# Designing a nanobody against an archaeal phosphotyrosine protein phosphatase

The target, a phosphotyrosine protein phosphatase from Archaea: MKLLFVCTANSDRSPTAEEVFKDKHETKSAGIFERSNTVLTRALIKWADKIFCMQEVHKEVALEIEPNAVDKIIVLGIEDIYSRGDPILIKELKKKVGKYLDLE

The starting nanobody, numbered sequentially along its chain: EVQLVESGGGQVETGGSLRLSCQASGSGKGLIWEAWFRQRPGKEREFVATISAENGIGTYGSSVKGRFTISRDNAKSTVYLQMNSLKPEDTAVYYCYARGLKSHSWGQGTQVTVSS

Structure prediction before any mutation:
């Protein structure tokens, strides 16, 4: 499954999620800021089967770019308080993303 | 699956206000978030507003931010869109959308016409 993870700057939350799920899925990550390492684009949104936004503001930007993505957007509610690779962040990601994935 | 019925559309002059309603029925438990979209004649569907079922946080499209407010009455299973300072470019069919964990639903649409 093609999974896109979206946070603000593409520095901590979304790259961590990209790494966590890459073994079983095709994963990418993006940020909503112009200076992100990978900036969220319509092409990325269309590429994805599911889009996991960390917070409501990321959903807002994604829907502004591509309203037709509405059916594949999920908001995780993961705040910007974690460094990249934080074990607590990884645990939260596995828990919250897992309930939306078709795992068996 | 949730069934959605929109109401409150109509004709209003520029600068006026309308309030749209979207009532959810059927198996509406387990909704994650709800939204309004619109489609202007000959245009693609646009995002207008969303509201989270969990925390009530609203999000808005840039063309309506500051003028439109999304809200929910949980007792009535109804989502509202308060539209103020209406402009001719707000003329569209407005659609309610509801997202559950595994499913989603669209309403039939309600017409809003803003005259000059």
């Amino acid at each position: 499954m093609k999974l896109l993870f979206v946070c603000t700057a593409n520095s901590d939350r979304s790259p961590t999620a990209e790494e966590v799920f890459k073994d079983k899925h095709e994963t990418k990550s993006a940020g909503i800021f112009e200076r992100s390492n990978t900036v969220l684009t319509r092409a990325l949104i269309k590429w994805a089967d599911k889009i996991f936004c960390m917070q409501e503001v990321h959903k807002e930007v994604a829907l502004e770019i591509e309203p037709n993505a509405v059916d594949k957007i999920i908001v995780l509610g993961i705040e910007d308080i974690y460094s990249r690779g934080d074990p607590i962040l990884i645990k939260e990601l596995k828990k919250k993303v897992g309930k939306y994935l078709d795992l068996e | 699956e949730v069934q959605l019925v929109e109401s409150g559309g109509g004709q209003v002059e520029t600068g006026g206000s309308l309030r749209l309603s979207c009532q959810a029925s059927g198996s509406g438990k387990g909704l994650i978030w709800e939204a309004w979209f619109r489609q202007r004649p000959g245009k693609e569907r646009e995002f207008v507003a969303t509201i989270s079922a969990e925390n009530g946080i609203g999000t808005y499209g840039s063309s309506v931010k500051g003028r439109f407010t999304i809200s929910r009455d949980n007792a009535k299973s109804t989502v509202y869109l308060q539209m103020n300072s209406l402009k001719p470019e707000d003329t569209a069919v407005y659609y309610c959308y509801a997202r559950g964990l595994k499913s989603h639903s669209w309403g039939q649409g309600t017409q809003v016409t803003v005259s000059s």

All structures and binding changes here were computed, and none was confirmed by measurement.

## The binder's loops around target Val70 and Asp71

According to the prediction, the first variant, Ile32 to Leu with Tyr97 to Arg, bound far worse than the starting design. The binder's Ile32, in CDR1, had rested against target Tyr100. Its Tyr97, in CDR3, had covered target Val70 and hydrogen-bonded to Asp71. Arginine might pair with an aspartate, but it is a poor substitute for a ring beside valine. The variant had no reliable placement on the target, and neither substitution could be blamed alone.

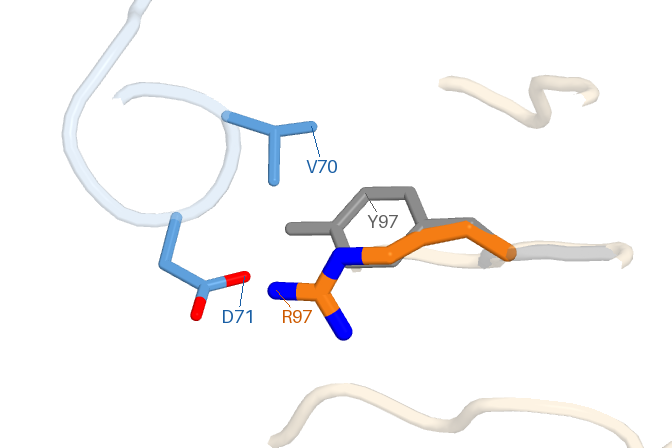
Tyr97 to Arg overlaid on the earlier pose, with the old side chain gray, the new one orange, and target Val70 and Asp71 blue. The close-ups each come from a single predicted structure, whose polar contacts are dashed; the text counts only contacts that most of the models share.

When Ser103 to Gly was introduced in CDR3, the expected binding became much looser. The serine had made no lasting contact with the target, so contacts did not explain this. Glycine may have made the loop too flexible.

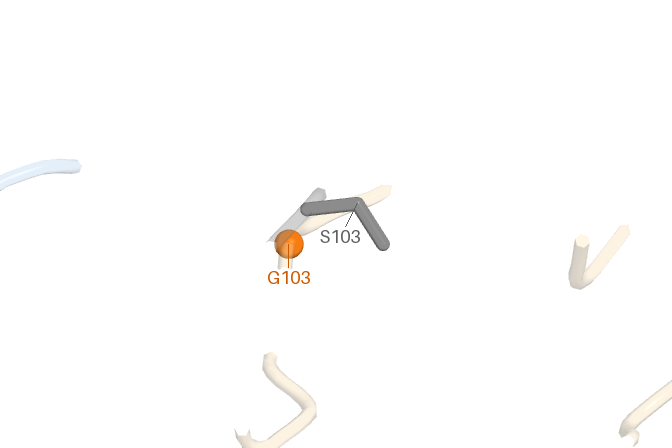
Ser103 to Gly, with no target residue near enough to draw.

Next came Trp33 to Phe with His104 to Phe, a pair that badly hurt predicted binding. The binder's Trp33 had leaned on target Lys59 and Val70, while His104 had touched Asp71 and hydrogen-bonded to it. Phenylalanine cannot make that bond, but this round could not separate the two changes.

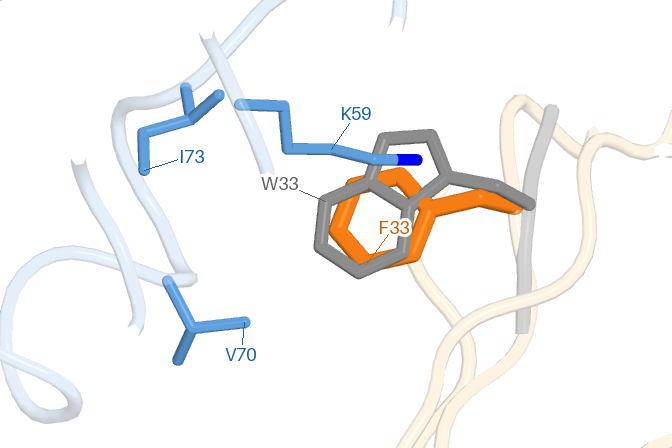
Trp33 to Phe overlaid on the earlier pose, with target Lys59, Val70 and Ile73.

The variant combining Tyr97 to Asp with Arg99 to Leu was predicted to bind far more weakly. Aspartate replaced the ring with a negative charge where target Asp71 could repel it. Leucine removed the binder's Arg99 from the vicinity of the like-charged target Lys50, but also gave up its hydrogen bond to the Asp71 backbone. Either change could have been costly.

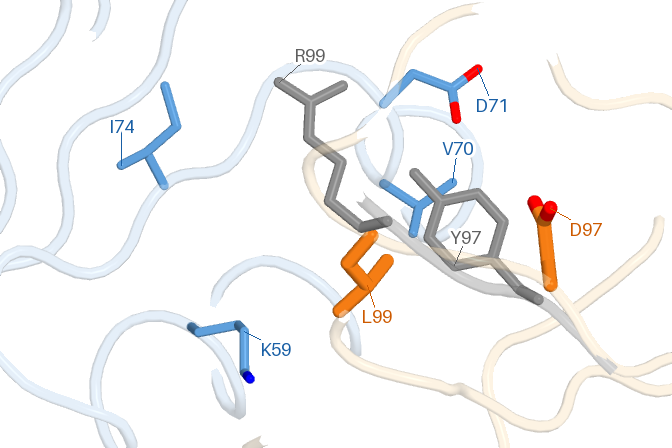
Arg99 to Leu and Tyr97 to Asp overlaid on the earlier pose, with target Lys59, Val70, Asp71 and Ile74.

With Ile57 to Tyr and Tyr97 to Phe, computed binding fell sharply. Ile57, in CDR2, had sat against target Glu56, where tyrosine would need more room. Phenylalanine at 97 kept the ring but lacked the hydroxyl that could bond to Asp71. Their separate effects remained unknown.

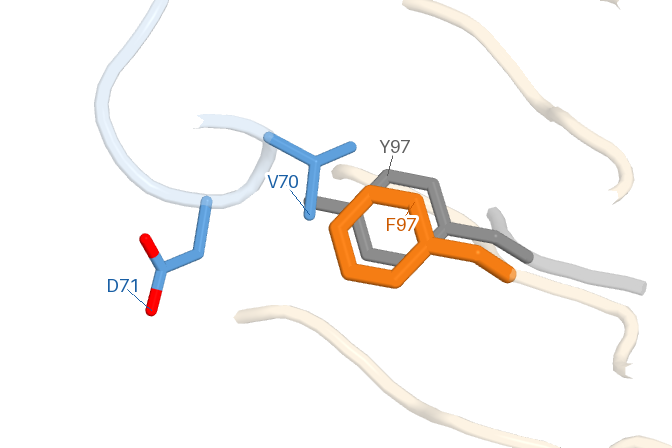
Tyr97 to Phe beside target Val70 and Asp71.

Then there was Trp33 to Tyr on its own. It did great harm to predicted binding, leaving no dependable pose. Tyrosine is aromatic too, but its hydroxyl may have been unwelcome where tryptophan had met target Val70 and Lys59.

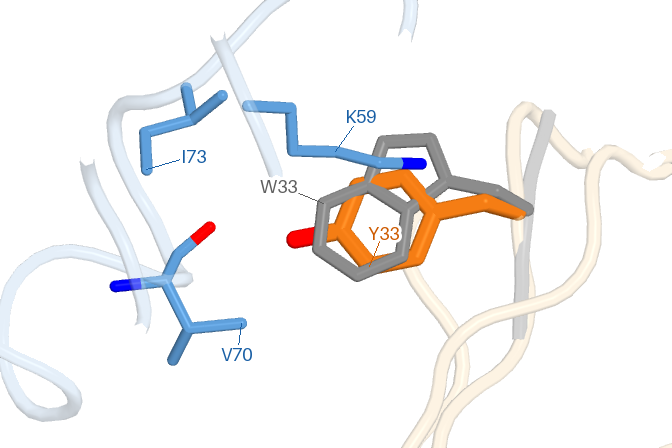
Trp33 to Tyr overlaid on the earlier pose, with target Lys59, Val70 and Ile73.

## Contacts with target Tyr100, Asp71 and Glu56

In the prediction, Tyr97 to Asp with Leu101 to Glu bound much worse than the best design so far, still the starting one. The binder's Leu101 had lain against target Tyr100, and Tyr97 against Val70. Both substitutions put a charge where there had been a hydrophobic contact, so either could account for the loss.

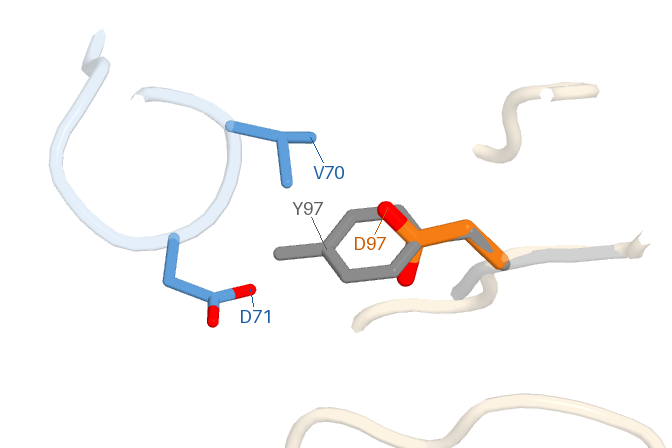
Tyr97 to Asp overlaid on the earlier pose, with target Val70 and Asp71.

Introducing Ile32 to Thr gave far looser modelled binding. Threonine is branched like isoleucine, but smaller and more polar. It may have been a poorer neighbor for target Tyr100, or less able to support CDR1.

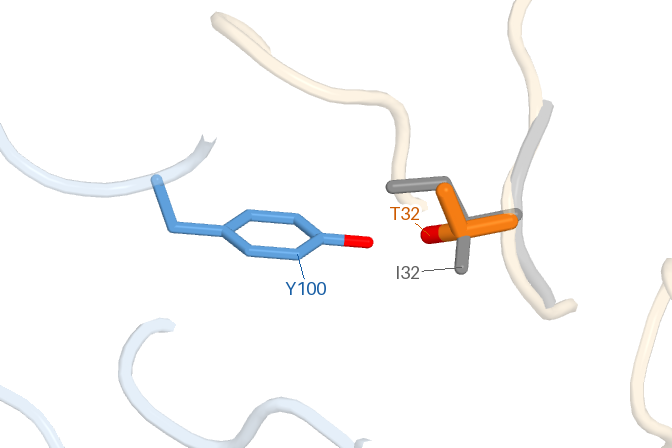
Ile32 to Thr overlaid on the earlier pose, with target Tyr100.

The following round tried Arg99 to Gln, which was predicted to hurt binding severely. Glutamine removed the positive charge near target Lys50 and could still donate hydrogen bonds, but it is shorter. Arginine's reach to the Asp71 backbone apparently mattered more than that repulsion.

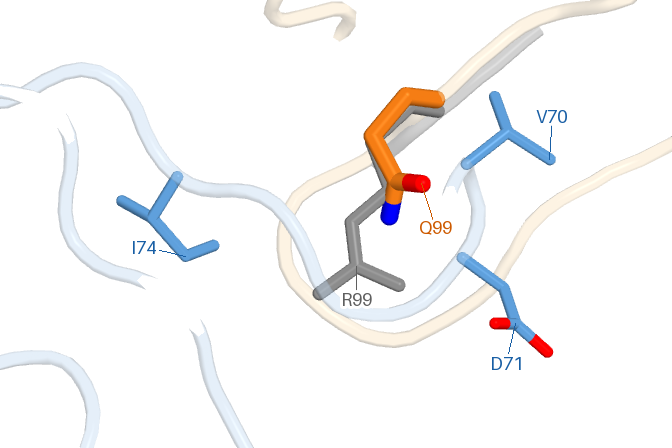
Arg99 to Gln near target Val70, Asp71 and Ile74.

By the calculation, the Ile57 to Lys variant bound far worse. With target Glu56 next door, a salt bridge looked plausible, yet no convincing complex emerged. Isoleucine's compact fit against the glutamate may have been worth more than a charge on a flexible side chain.

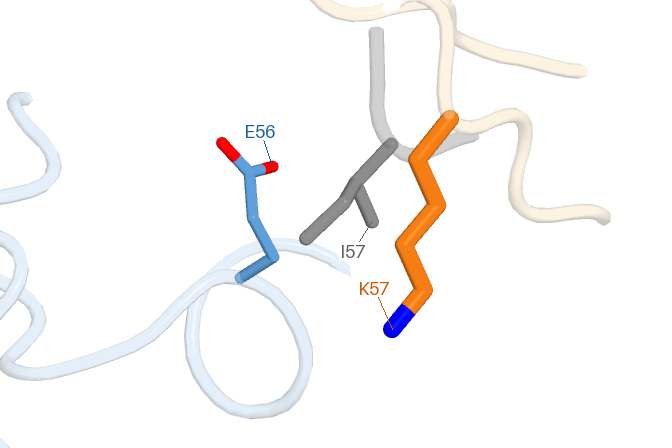
Ile57 to Lys beside target Glu56.

## The patch at target Lys59 and Val70

When Trp33 to Phe went in alone, predicted binding became much tighter, and this variant became the best design so far. Phenylalanine kept the contacts with target Lys59 and Val70. Elsewhere, the binder's Arg99 gained hydrogen bonds to the backbone of Val70 and Ile73 and was no longer close to Lys50, while Ile32 largely lost its hold on Tyr100.

The smaller ring may have let the nanobody settle differently, bringing Arg99 into a better position. Tyrosine's earlier result suggested that the ring also needed a nonpolar tip. The comparison also implicated His104 to Phe in the third round, since adding it turned a large predicted gain into a large loss.

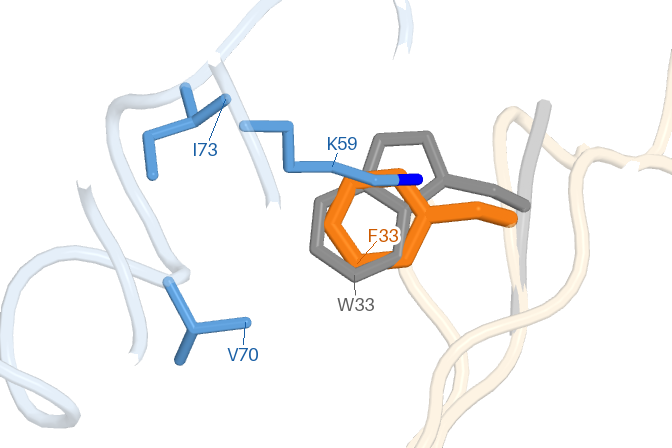
Trp33 to Phe with target Lys59, Val70 and Ile73.

## CDR3 along target Leu103, Val70 and Tyr100

Lys102 to Pro, made with Phe33 now in place, greatly weakened predicted binding. The binder's Lys102 had lain against target Leu103, presumably through its hydrocarbon stem. Proline offers no such reach and restricts the backbone, which may have distorted CDR3.

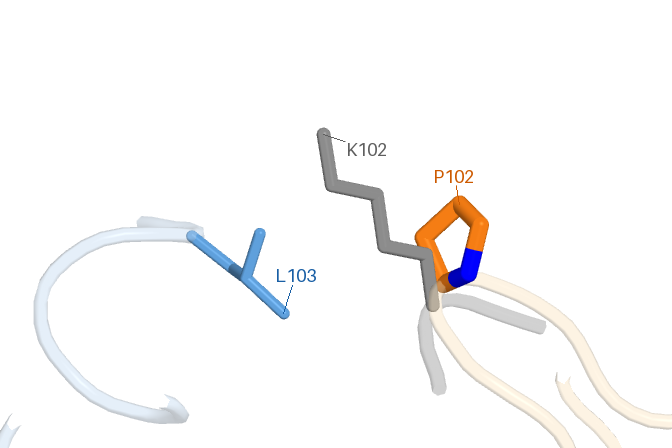
Lys102 to Pro overlaid on the earlier pose, with target Leu103.

The Tyr97 to Leu variant was computed to bind far worse than the best design so far. Leucine could in principle cover target Val70, but could not hydrogen-bond to Asp71. As the only isolated change at this position, it gave the clearest sign that hydrophobicity alone was not enough here.

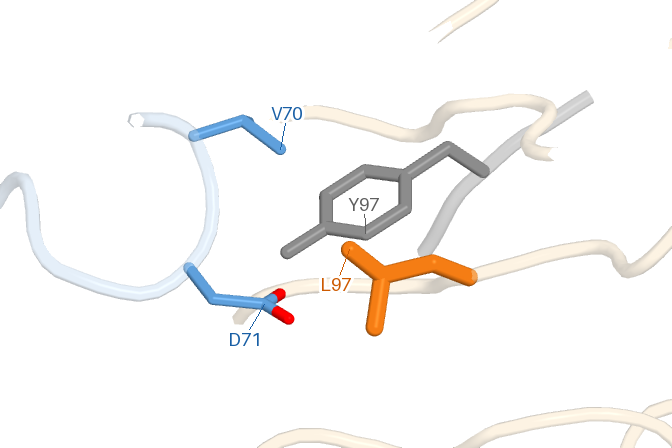
Tyr97 to Leu beside target Val70 and Asp71.

With Leu101 to Asp, the expected binding loosened dramatically. The binder's leucine had by now been touching both Tyr100 and Leu103 of the target. A short, charged side chain probably suited that hydrophobic surface poorly, in keeping with the earlier variant carrying glutamate here.

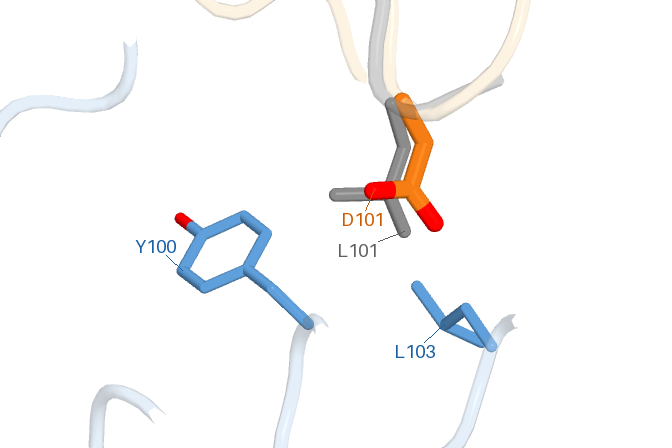
Leu101 to Asp overlaid on the earlier pose, with target Tyr100 and Leu103.

## CDR1 beside target Tyr100

Next up was Ile32 to Tyr, which cut predicted binding steeply. Isoleucine had only grazed target Tyr100, so losing that contact hardly explained the drop. The bulky ring may have crowded the interface or reshaped CDR1.

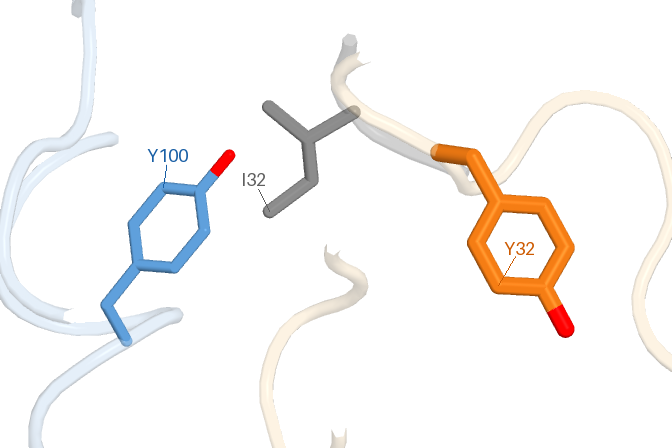
Ile32 to Tyr near target Tyr100.

According to the prediction, Ile32 to Leu with Phe33 to Thr bound far worse. The first was a modest change at the fringe of target Tyr100, while the second removed the ring lying on Lys59 and Val70. That made threonine the likelier cause, though it was not tested alone.

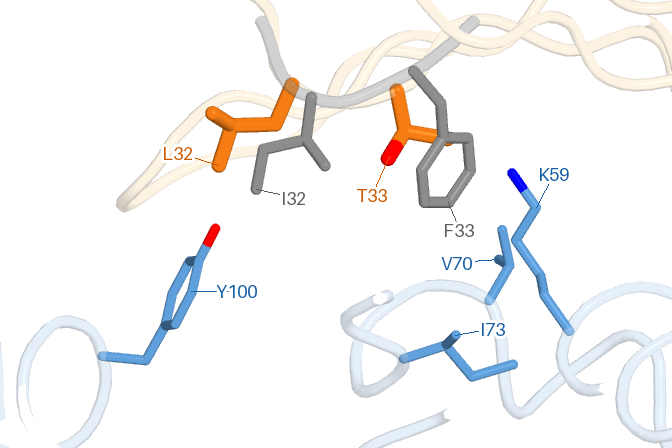
Phe33 to Thr and Ile32 to Leu overlaid on the earlier pose, with target Lys59, Val70, Ile73 and Tyr100.

Introducing Ile32 to Leu with Glu34 to Thr tightened predicted binding, and both substitutions were kept. Leucine only brushed target Tyr100, as isoleucine had, and neither residue at binder position 34 made a persistent target contact. The contacts therefore did not explain the gain, and neither change could take the credit alone. Leucine was evidently acceptable in this setting, which cast more suspicion on its partners in the earlier pairs.

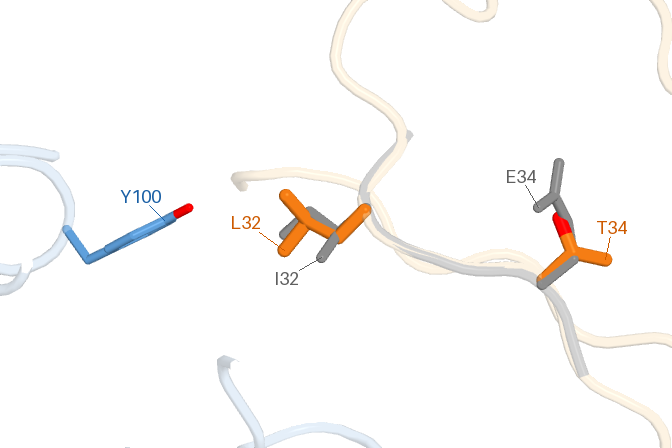
Ile32 to Leu and Glu34 to Thr near target Tyr100.

## The whole interface

That last variant was the best overall. It carried Ile32 to Leu, Trp33 to Phe and Glu34 to Thr, had a confidently modelled interface, and was predicted to bind far better than the starting design.

Its sequence: EVQLVESGGGQVETGGSLRLSCQASGSGKGLLFTAWFRQRPGKEREFVATISAENGIGTYGSSVKGRFTISRDNAKSTVYLQMNSLKPEDTAVYYCYARGLKSHSWGQGTQVTVSS

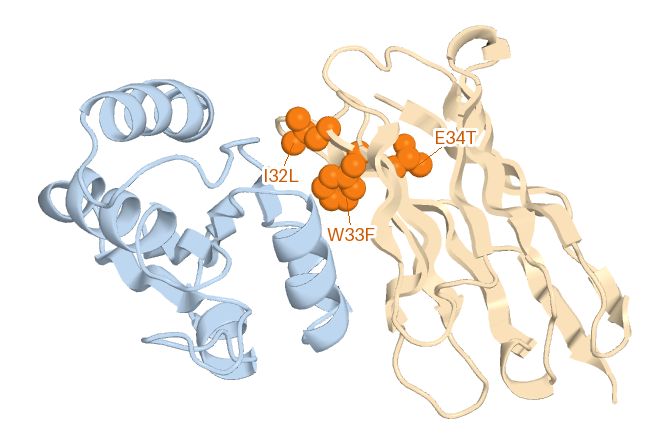
The final complex, with the target pale blue, the binder pale orange and the side chains that differ from the start as orange spheres.

On this target, the predictions favor nonpolar rings around Val70 and polar partners for the residues that follow it. The binder's Phe33 covered Lys59 and Val70, with Phe37 on Pro67 and Val70. Tyr97 supplied both packing on Val70 and a hydrogen bond to Asp71, and His104 rested against Asp71. Arg99 provided a long donor for the backbone of Val70, Asp71 and Ile73. Target Tyr100 and Leu103 called for hydrocarbon, supplied by the binder's Leu101 and Lys102.

The target's helical stretch from Glu56 to Glu64 took a mix of packing and polar contacts. The binder's Phe47, Ile57 and Thr59 lay against it, Thr50, Ser52, Tyr60 and Ser62 made hydrogen bonds, and Lys65 formed a salt bridge with Glu60. Nearby, binder Arg45 bonded to target Asn68. Of these positions only 57 was varied, so the others' importance remains untested.

The predictions favor keeping an aliphatic residue at binder position 32, phenylalanine at 33, isoleucine at 57, tyrosine at 97 and arginine at 99. They argue against a hydroxyl at 33, an acid at 101, proline at 102, glycine at 103 and phenylalanine at 104, and against giving up a packing contact merely because an opposite charge lies nearby.